Biochemist: What surface does the binder cover on this target, a phage protein?

Structural biologist: A helical face with hydrophobic and acidic patches, plus an adjoining loop. The structures are computed, and each outcome is a model's estimate, unconfirmed by experiment.

Biochemist: The target reads: MQLTIKNKDLNTLYRVLDKIKITNMRANRGRAKLLAKVVDKINEYAKDETDLIDMYAAKDKDDKFVIDEHKNIKLADPAKLDELNDLLNELADEEIVIKGGEYSKRFIDFLNFLEECEDEFTSSEIILIDNILEQFEESKKGE

The starting nanobody reads: QVQLQESGGGLVQPGGSLRLSCAASGTGLLVGLLGWYRQAPGKERELVASIRSSGSTEYAESVEGRFTISRDNVKNTLYLQMNSLKPEDTAMYYCRDYFYGSWGQGTQVTVSS

Numbering is sequential along each chain, with no antibody scheme. Every mutation is in the binder, and each mutant is compared with the incumbent, the best design so far.

Take Y98L/Y100R in CDR3. Y98 lies against the target's I67, K71 and I73 and pairs backbones with I73, while Y100 hydrogen-bonds to the target's E49. Is the pair positive, negative or null for predicted affinity?

Structural biologist: Negative, most likely. L98 holds only I73, R100 merely grazes the target's N85 and L88, and the binder shifts. The lost E49 bond may matter, but either mutation could be responsible.

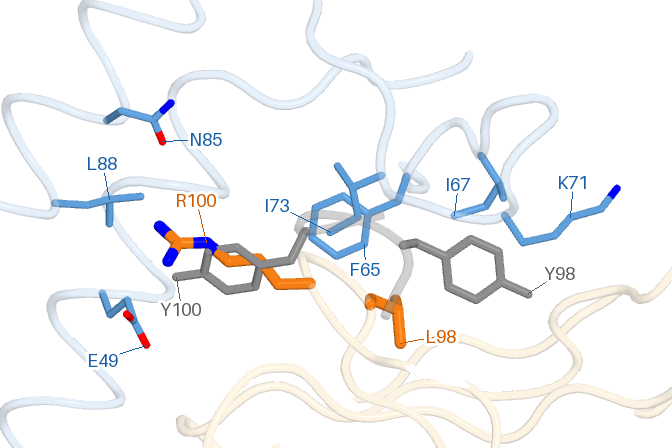
Y98L/Y100R near the target's E49, I67, K71 and I73, with old side chains gray, new ones orange and target residues blue. Here and below, any dashes link polar atoms that lie close in one sampled model; the discussion ignores those that don't recur across predictions.

Biochemist: Y98H/Y100G replaces the same tyrosines, one on the target's loop and one at its E49. What does that do to predicted affinity?

Structural biologist: Lowers it. H98 preserves the tyrosine's contacts, but glycine has no side chain to offer E49. That points toward position 100, without isolating it.

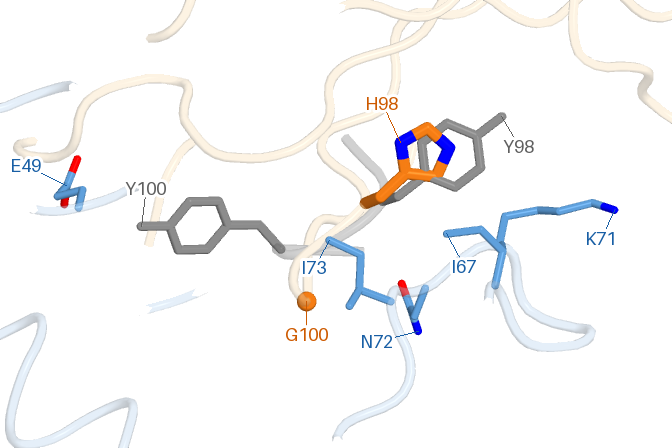
Y98H/Y100G with the target's E49, I67, K71 and I73.

Biochemist: How does Y98K alone look, replacing the ring that meets the target's I67, K71 and I73?

Structural biologist: Very poor; predicted binding deteriorates sharply. The model cannot place the binder reliably. A positive charge is plausibly unwelcome between isoleucines and beside another lysine.

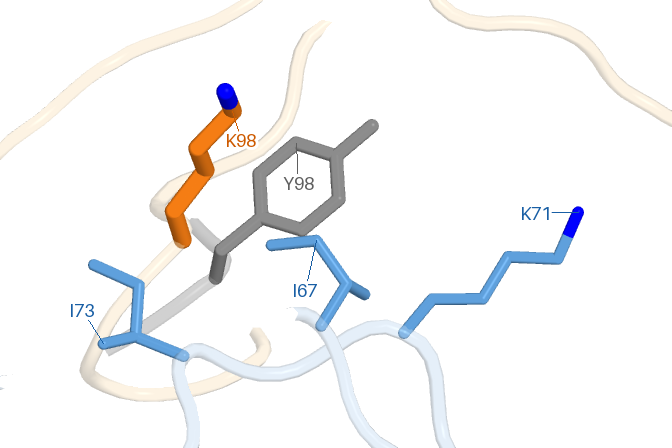
Y98K with the target's I67, K71 and I73.

Biochemist: In CDR2, R52 hydrogen-bonds to the backbone of the target's D63. Does R52L improve predicted affinity?

Structural biologist: No, it drops steeply. Leucine trades that bond for contact with the target's F65. Elsewhere, the binder's L29 loses its backbone bond to E49 and its Y98 leaves K71. The local exchange alone doesn't explain so large a fall.

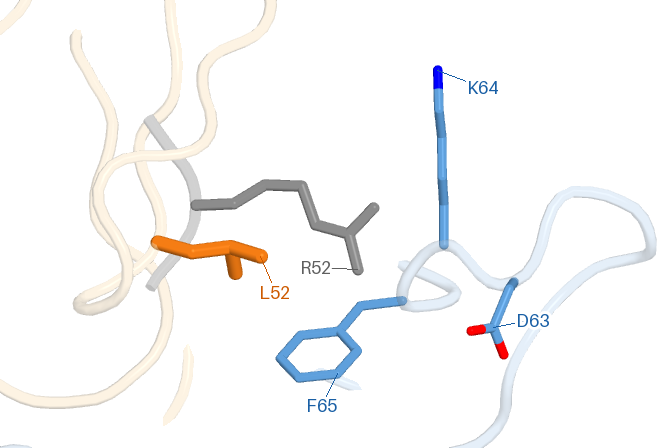
R52L with the target's D63, K64 and F65.

Biochemist: L29, in CDR1, rests on the target's Y45 and A46, its backbone bonded to E49. How would you rate L29F?

Structural biologist: Negative, by the prediction. The ring meets I42 and Y45 but leaves A46 and E49, and the binder's framework N73 loses hydrogen bonds to the target's N11 and N43. The extra bulk probably changes how the binder sits on the helices.

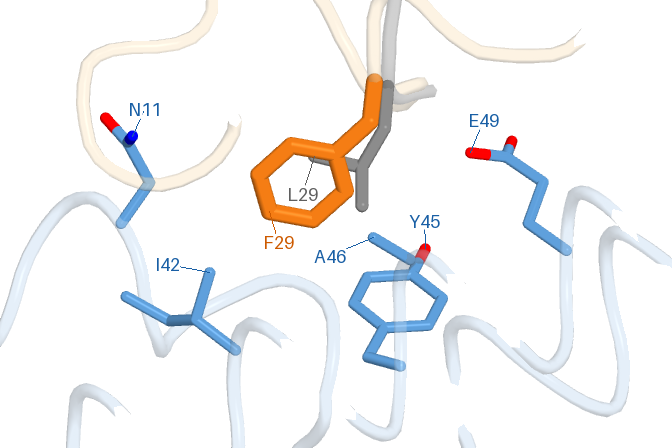
L29F with the target's N11, I42, Y45, A46 and E49.

Biochemist: L29I/G101A alters that leucine on Y45 and A46, plus a CDR3 glycine that brushes the target's N72. What happens to computed affinity?

Structural biologist: It falls a long way. I29 finds no lasting contact, while A101 still just brushes N72. Isoleucine branches nearer the backbone and may fit badly, though the alanine could also contribute.

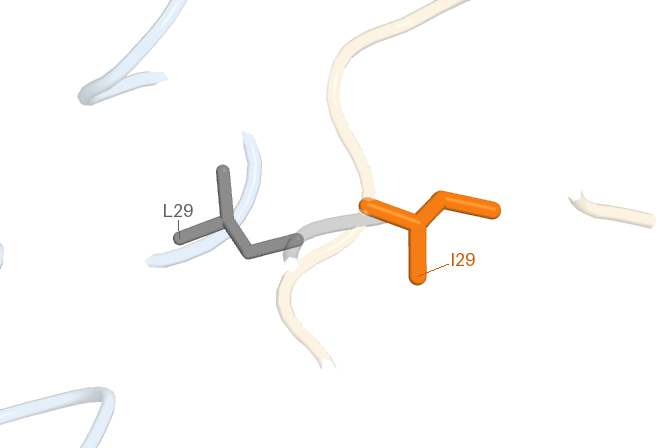
L29I, with the earlier binder overlaid on the mutant's pose.

Biochemist: L33, in CDR1, lies on the target's F65, I67 and I73, sharing those isoleucines with Y98. How does L33D/Y98V look?

Structural biologist: Much worse for predicted binding, with no dependable docking arrangement. Burying aspartate against a hydrophobic patch should be costly, but its effect can't be separated from the valine's.

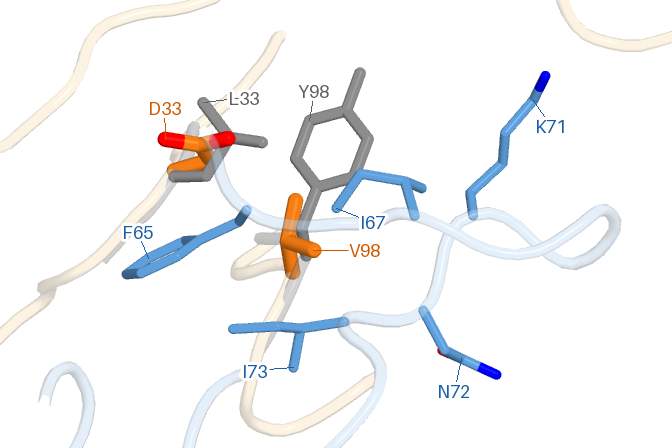
L33D/Y98V with the target's F65, I67, K71 and I73.

Biochemist: R52H also replaces the arginine bonded to the target's D63 backbone. Does predicted affinity improve?

Structural biologist: Yes, and this becomes the incumbent. Histidine gives up the D63 bond and leans on the target's F65. Leucine reached F65 too, so that contact alone is no explanation. Perhaps a flat, polar ring fits there without disturbing the rest, since the binder's L29 keeps its E49 bond.

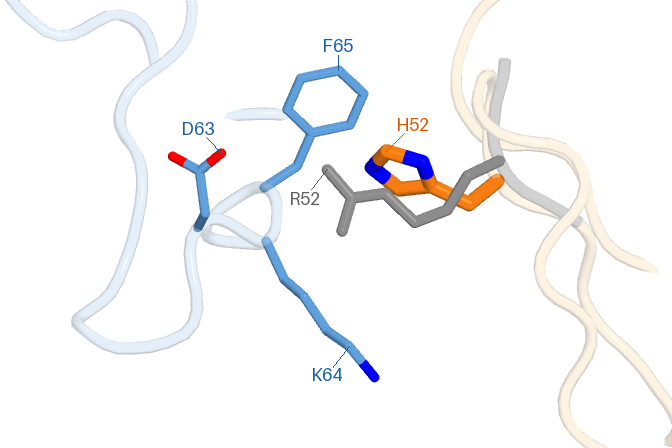
R52H with the target's D63, K64 and F65.

Biochemist: With H52 in place, L29 touches the target's Y45, A46 and E49. Is L29G positive, negative or null?

Structural biologist: Strongly negative, the model suggests. Glycine scarcely reaches E49, and both the packing and the backbone bond disappear. Leucine seems to fill a space on the helix and steady CDR1.

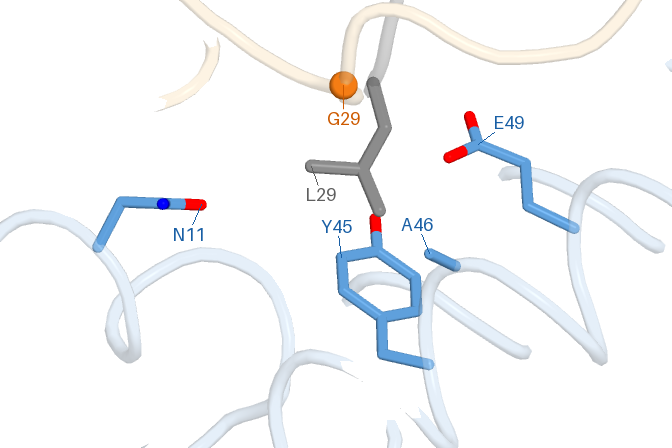
L29G with the target's Y45, A46 and E49.

Biochemist: T27, in CDR1, only skims the target's K8, N89 and A92, and Y98 still lies on I67, K71 and I73. What does T27A/Y98E do to predicted affinity?

Structural biologist: Lowers it greatly, leaving no trustworthy pose. Glutamate might seem a partner for K71, but it also brings charge to the isoleucines, as lysine did. That is my suspicion, although T27A isn't excluded.

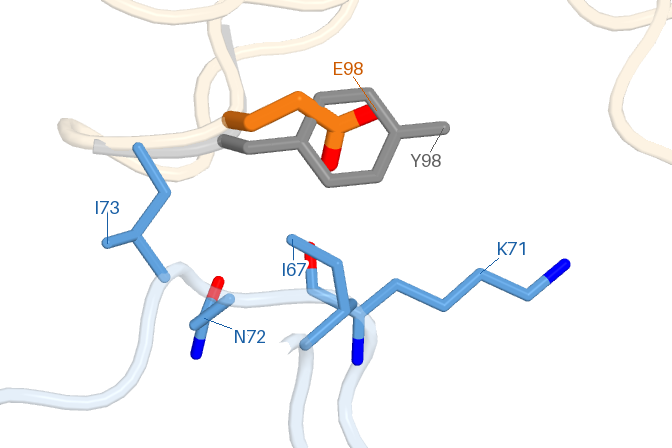
Y98E with the target's I67, K71, N72 and I73.

Biochemist: F99, in CDR3, nestles among the target's I53, L84 and L88. How does F99D look for binding?

Structural biologist: Very poor in the prediction, which settles on no convincing complex. Aspartate would underfill that greasy pocket and shed its water without gaining a partner. F99 is probably an anchor.

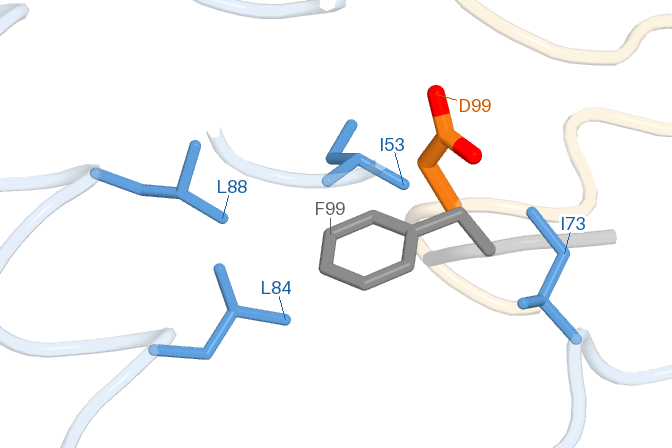
F99D with the target's I53, I73, L84 and L88.

Biochemist: L29R/Y98G changes both the leucine on the target's Y45, A46 and E49 and the tyrosine on its loop. Does computed affinity improve?

Structural biologist: No, it drops. R29 forms a salt bridge with E49 and a hydrogen bond to the target's N11, but loses its backbone bond, and the binder's Y100 lets go of E49. G98 retains only the backbone pairing with I73. The new salt bridge apparently doesn't cover the combined losses.

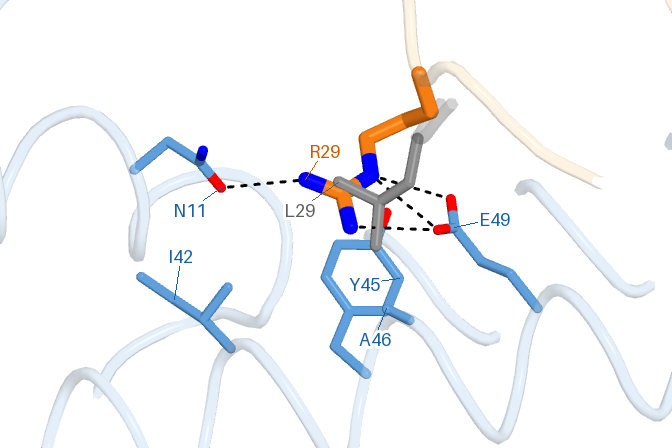
L29R with the target's N11, Y45, A46 and E49.

Biochemist: G28, in CDR1, hardly meets the target's Y45 and E49. R96, in CDR3, lies against its K71 and hydrogen-bonds to N72 and the backbones of H70 and K71. How do you rate G28F/R96K?

Structural biologist: Positive, most likely, and both mutations join the incumbent. F28 spreads over the target's E49, L88, N89 and A92, and the binder's T27 gains K8 and a backbone bond to Y45. K96 keeps arginine's contacts except H70. Newly covered hydrophobic surface is a plausible cause, though the mutations arrive together.

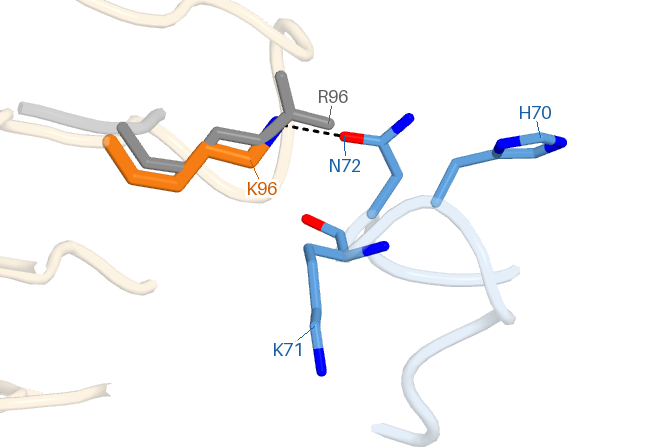
R96K with the target's H70, K71 and N72.

Biochemist: What does F28Y do, adding a hydroxyl to the ring on the target's E49, L88, N89 and A92?

Structural biologist: It lowers predicted affinity sharply. Y28 makes no stable contact, and the binder's T27 and L29 lose their backbone bonds to the target. The site may have no room or partner for the hydroxyl, which would displace this stretch of CDR1.

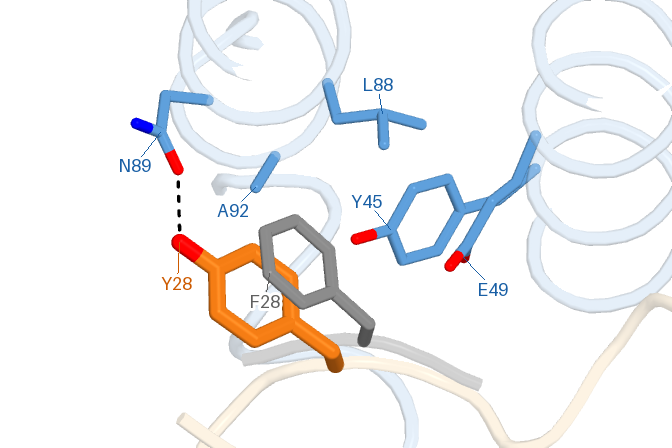
F28Y with the target's E49, L88, N89 and A92.

Biochemist: How does Y98S look, with serine replacing the ring against the target's I67, K71 and I73?

Structural biologist: Unremarkable, with predicted binding about unchanged, so the incumbent stays. S98 keeps the I73 backbone pairing and bonds to the K71 backbone, which the binder's K96 releases. The ring appears dispensable here, perhaps because a small, neutral side chain can compensate with a hydrogen bond.

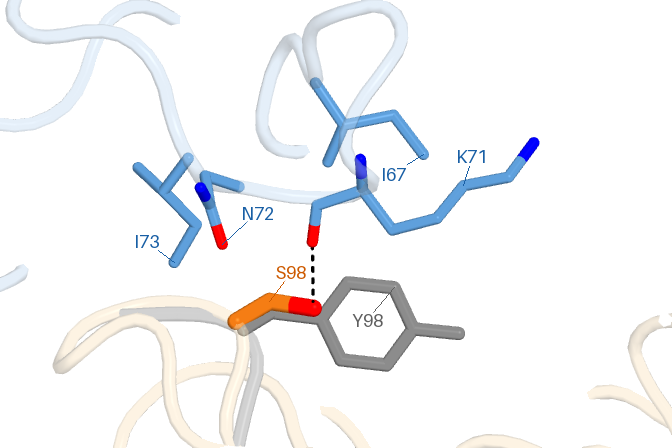
Y98S with the target's I67, K71, N72 and I73.

Biochemist: L34V/Y98S combines that replacement on the target's loop with a change to a CDR1 leucine lacking steady target contact. Does predicted affinity improve?

Structural biologist: Yes, and the pair is carried forward. V34 stays off the target too, but the binder's V31 gains the target's T50, and its S53 hydrogen-bonds to D54. Since Y98S alone is neutral, L34V seems to make the difference, at least alongside serine, perhaps by adjusting the binder's internal packing.

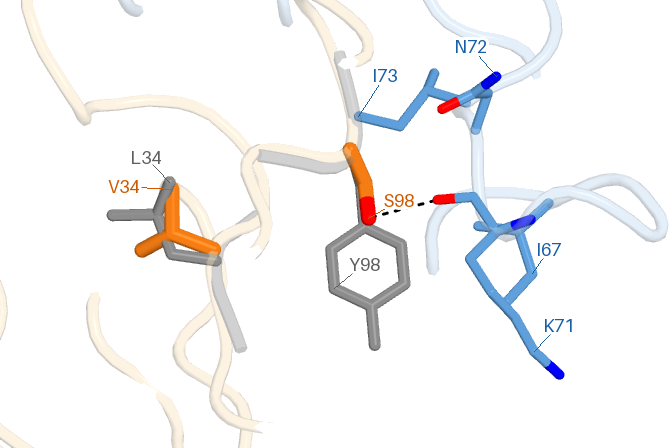
L34V/Y98S with the target's I67, K71, N72 and I73.

Biochemist: F28 now covers the target's E49, L88 and A92. Is F28V positive, negative or null?

Structural biologist: Negative, by the model's reckoning, so phenylalanine stays. Valine only grazes E49. Although hydrophobic, it is presumably too short to reach L88 and A92.

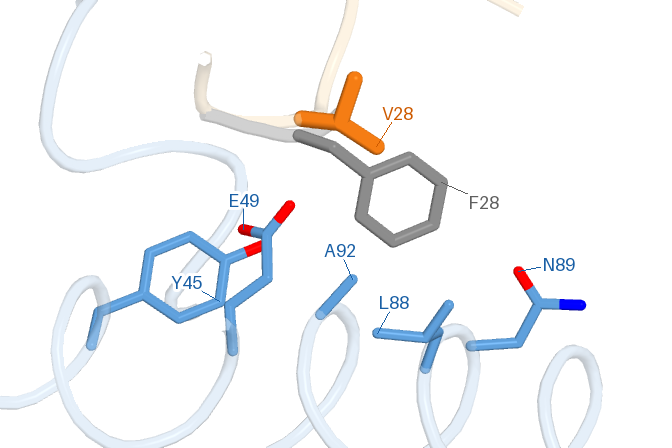
F28V with the target's E49, L88 and A92.

Biochemist: Which design comes out best overall?

Structural biologist: The one carrying G28F/L34V/R52H/R96K/Y98S, predicted to bind far better than the start, with a confidently modelled interface.

Its sequence is: QVQLQESGGGLVQPGGSLRLSCAASGTFLLVGLVGWYRQAPGKERELVASIHSSGSTEYAESVEGRFTISRDNVKNTLYLQMNSLKPEDTAMYYCKDSFYGSWGQGTQVTVSS

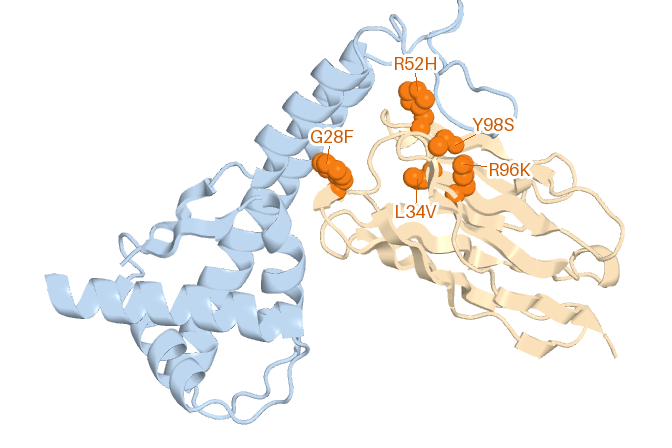
The final complex, with the target pale blue, the binder pale orange and side chains that differ from the start as orange spheres.

Biochemist: So what does this target want from a binder?

Structural biologist: On the helices, the predictions favor closely fitted hydrophobic side chains: the binder's F99 among I53, L84 and L88, its F28 over L88 and A92, and its L29 on Y45 and A46. The target's E49 takes hydrogen bonds from the binder's Y100 and L29 backbone.

At the target's loop, they favor the binder's H52 against F65 and a neutral residue such as serine or tyrosine at 98, pairing backbones with I73. The binder's L33 covers F65 and I73, and its K96 engages K71 and N72, though neither is tested alone. Behind the interface, V34 helps alongside S98.

They disfavor charge at binder positions 98 and 99, leucine at 52, tyrosine or valine at 28, and glycine or phenylalanine at 29. Shape seems to matter as much as hydrophobicity, since even one added hydroxyl can undo the modelled fit.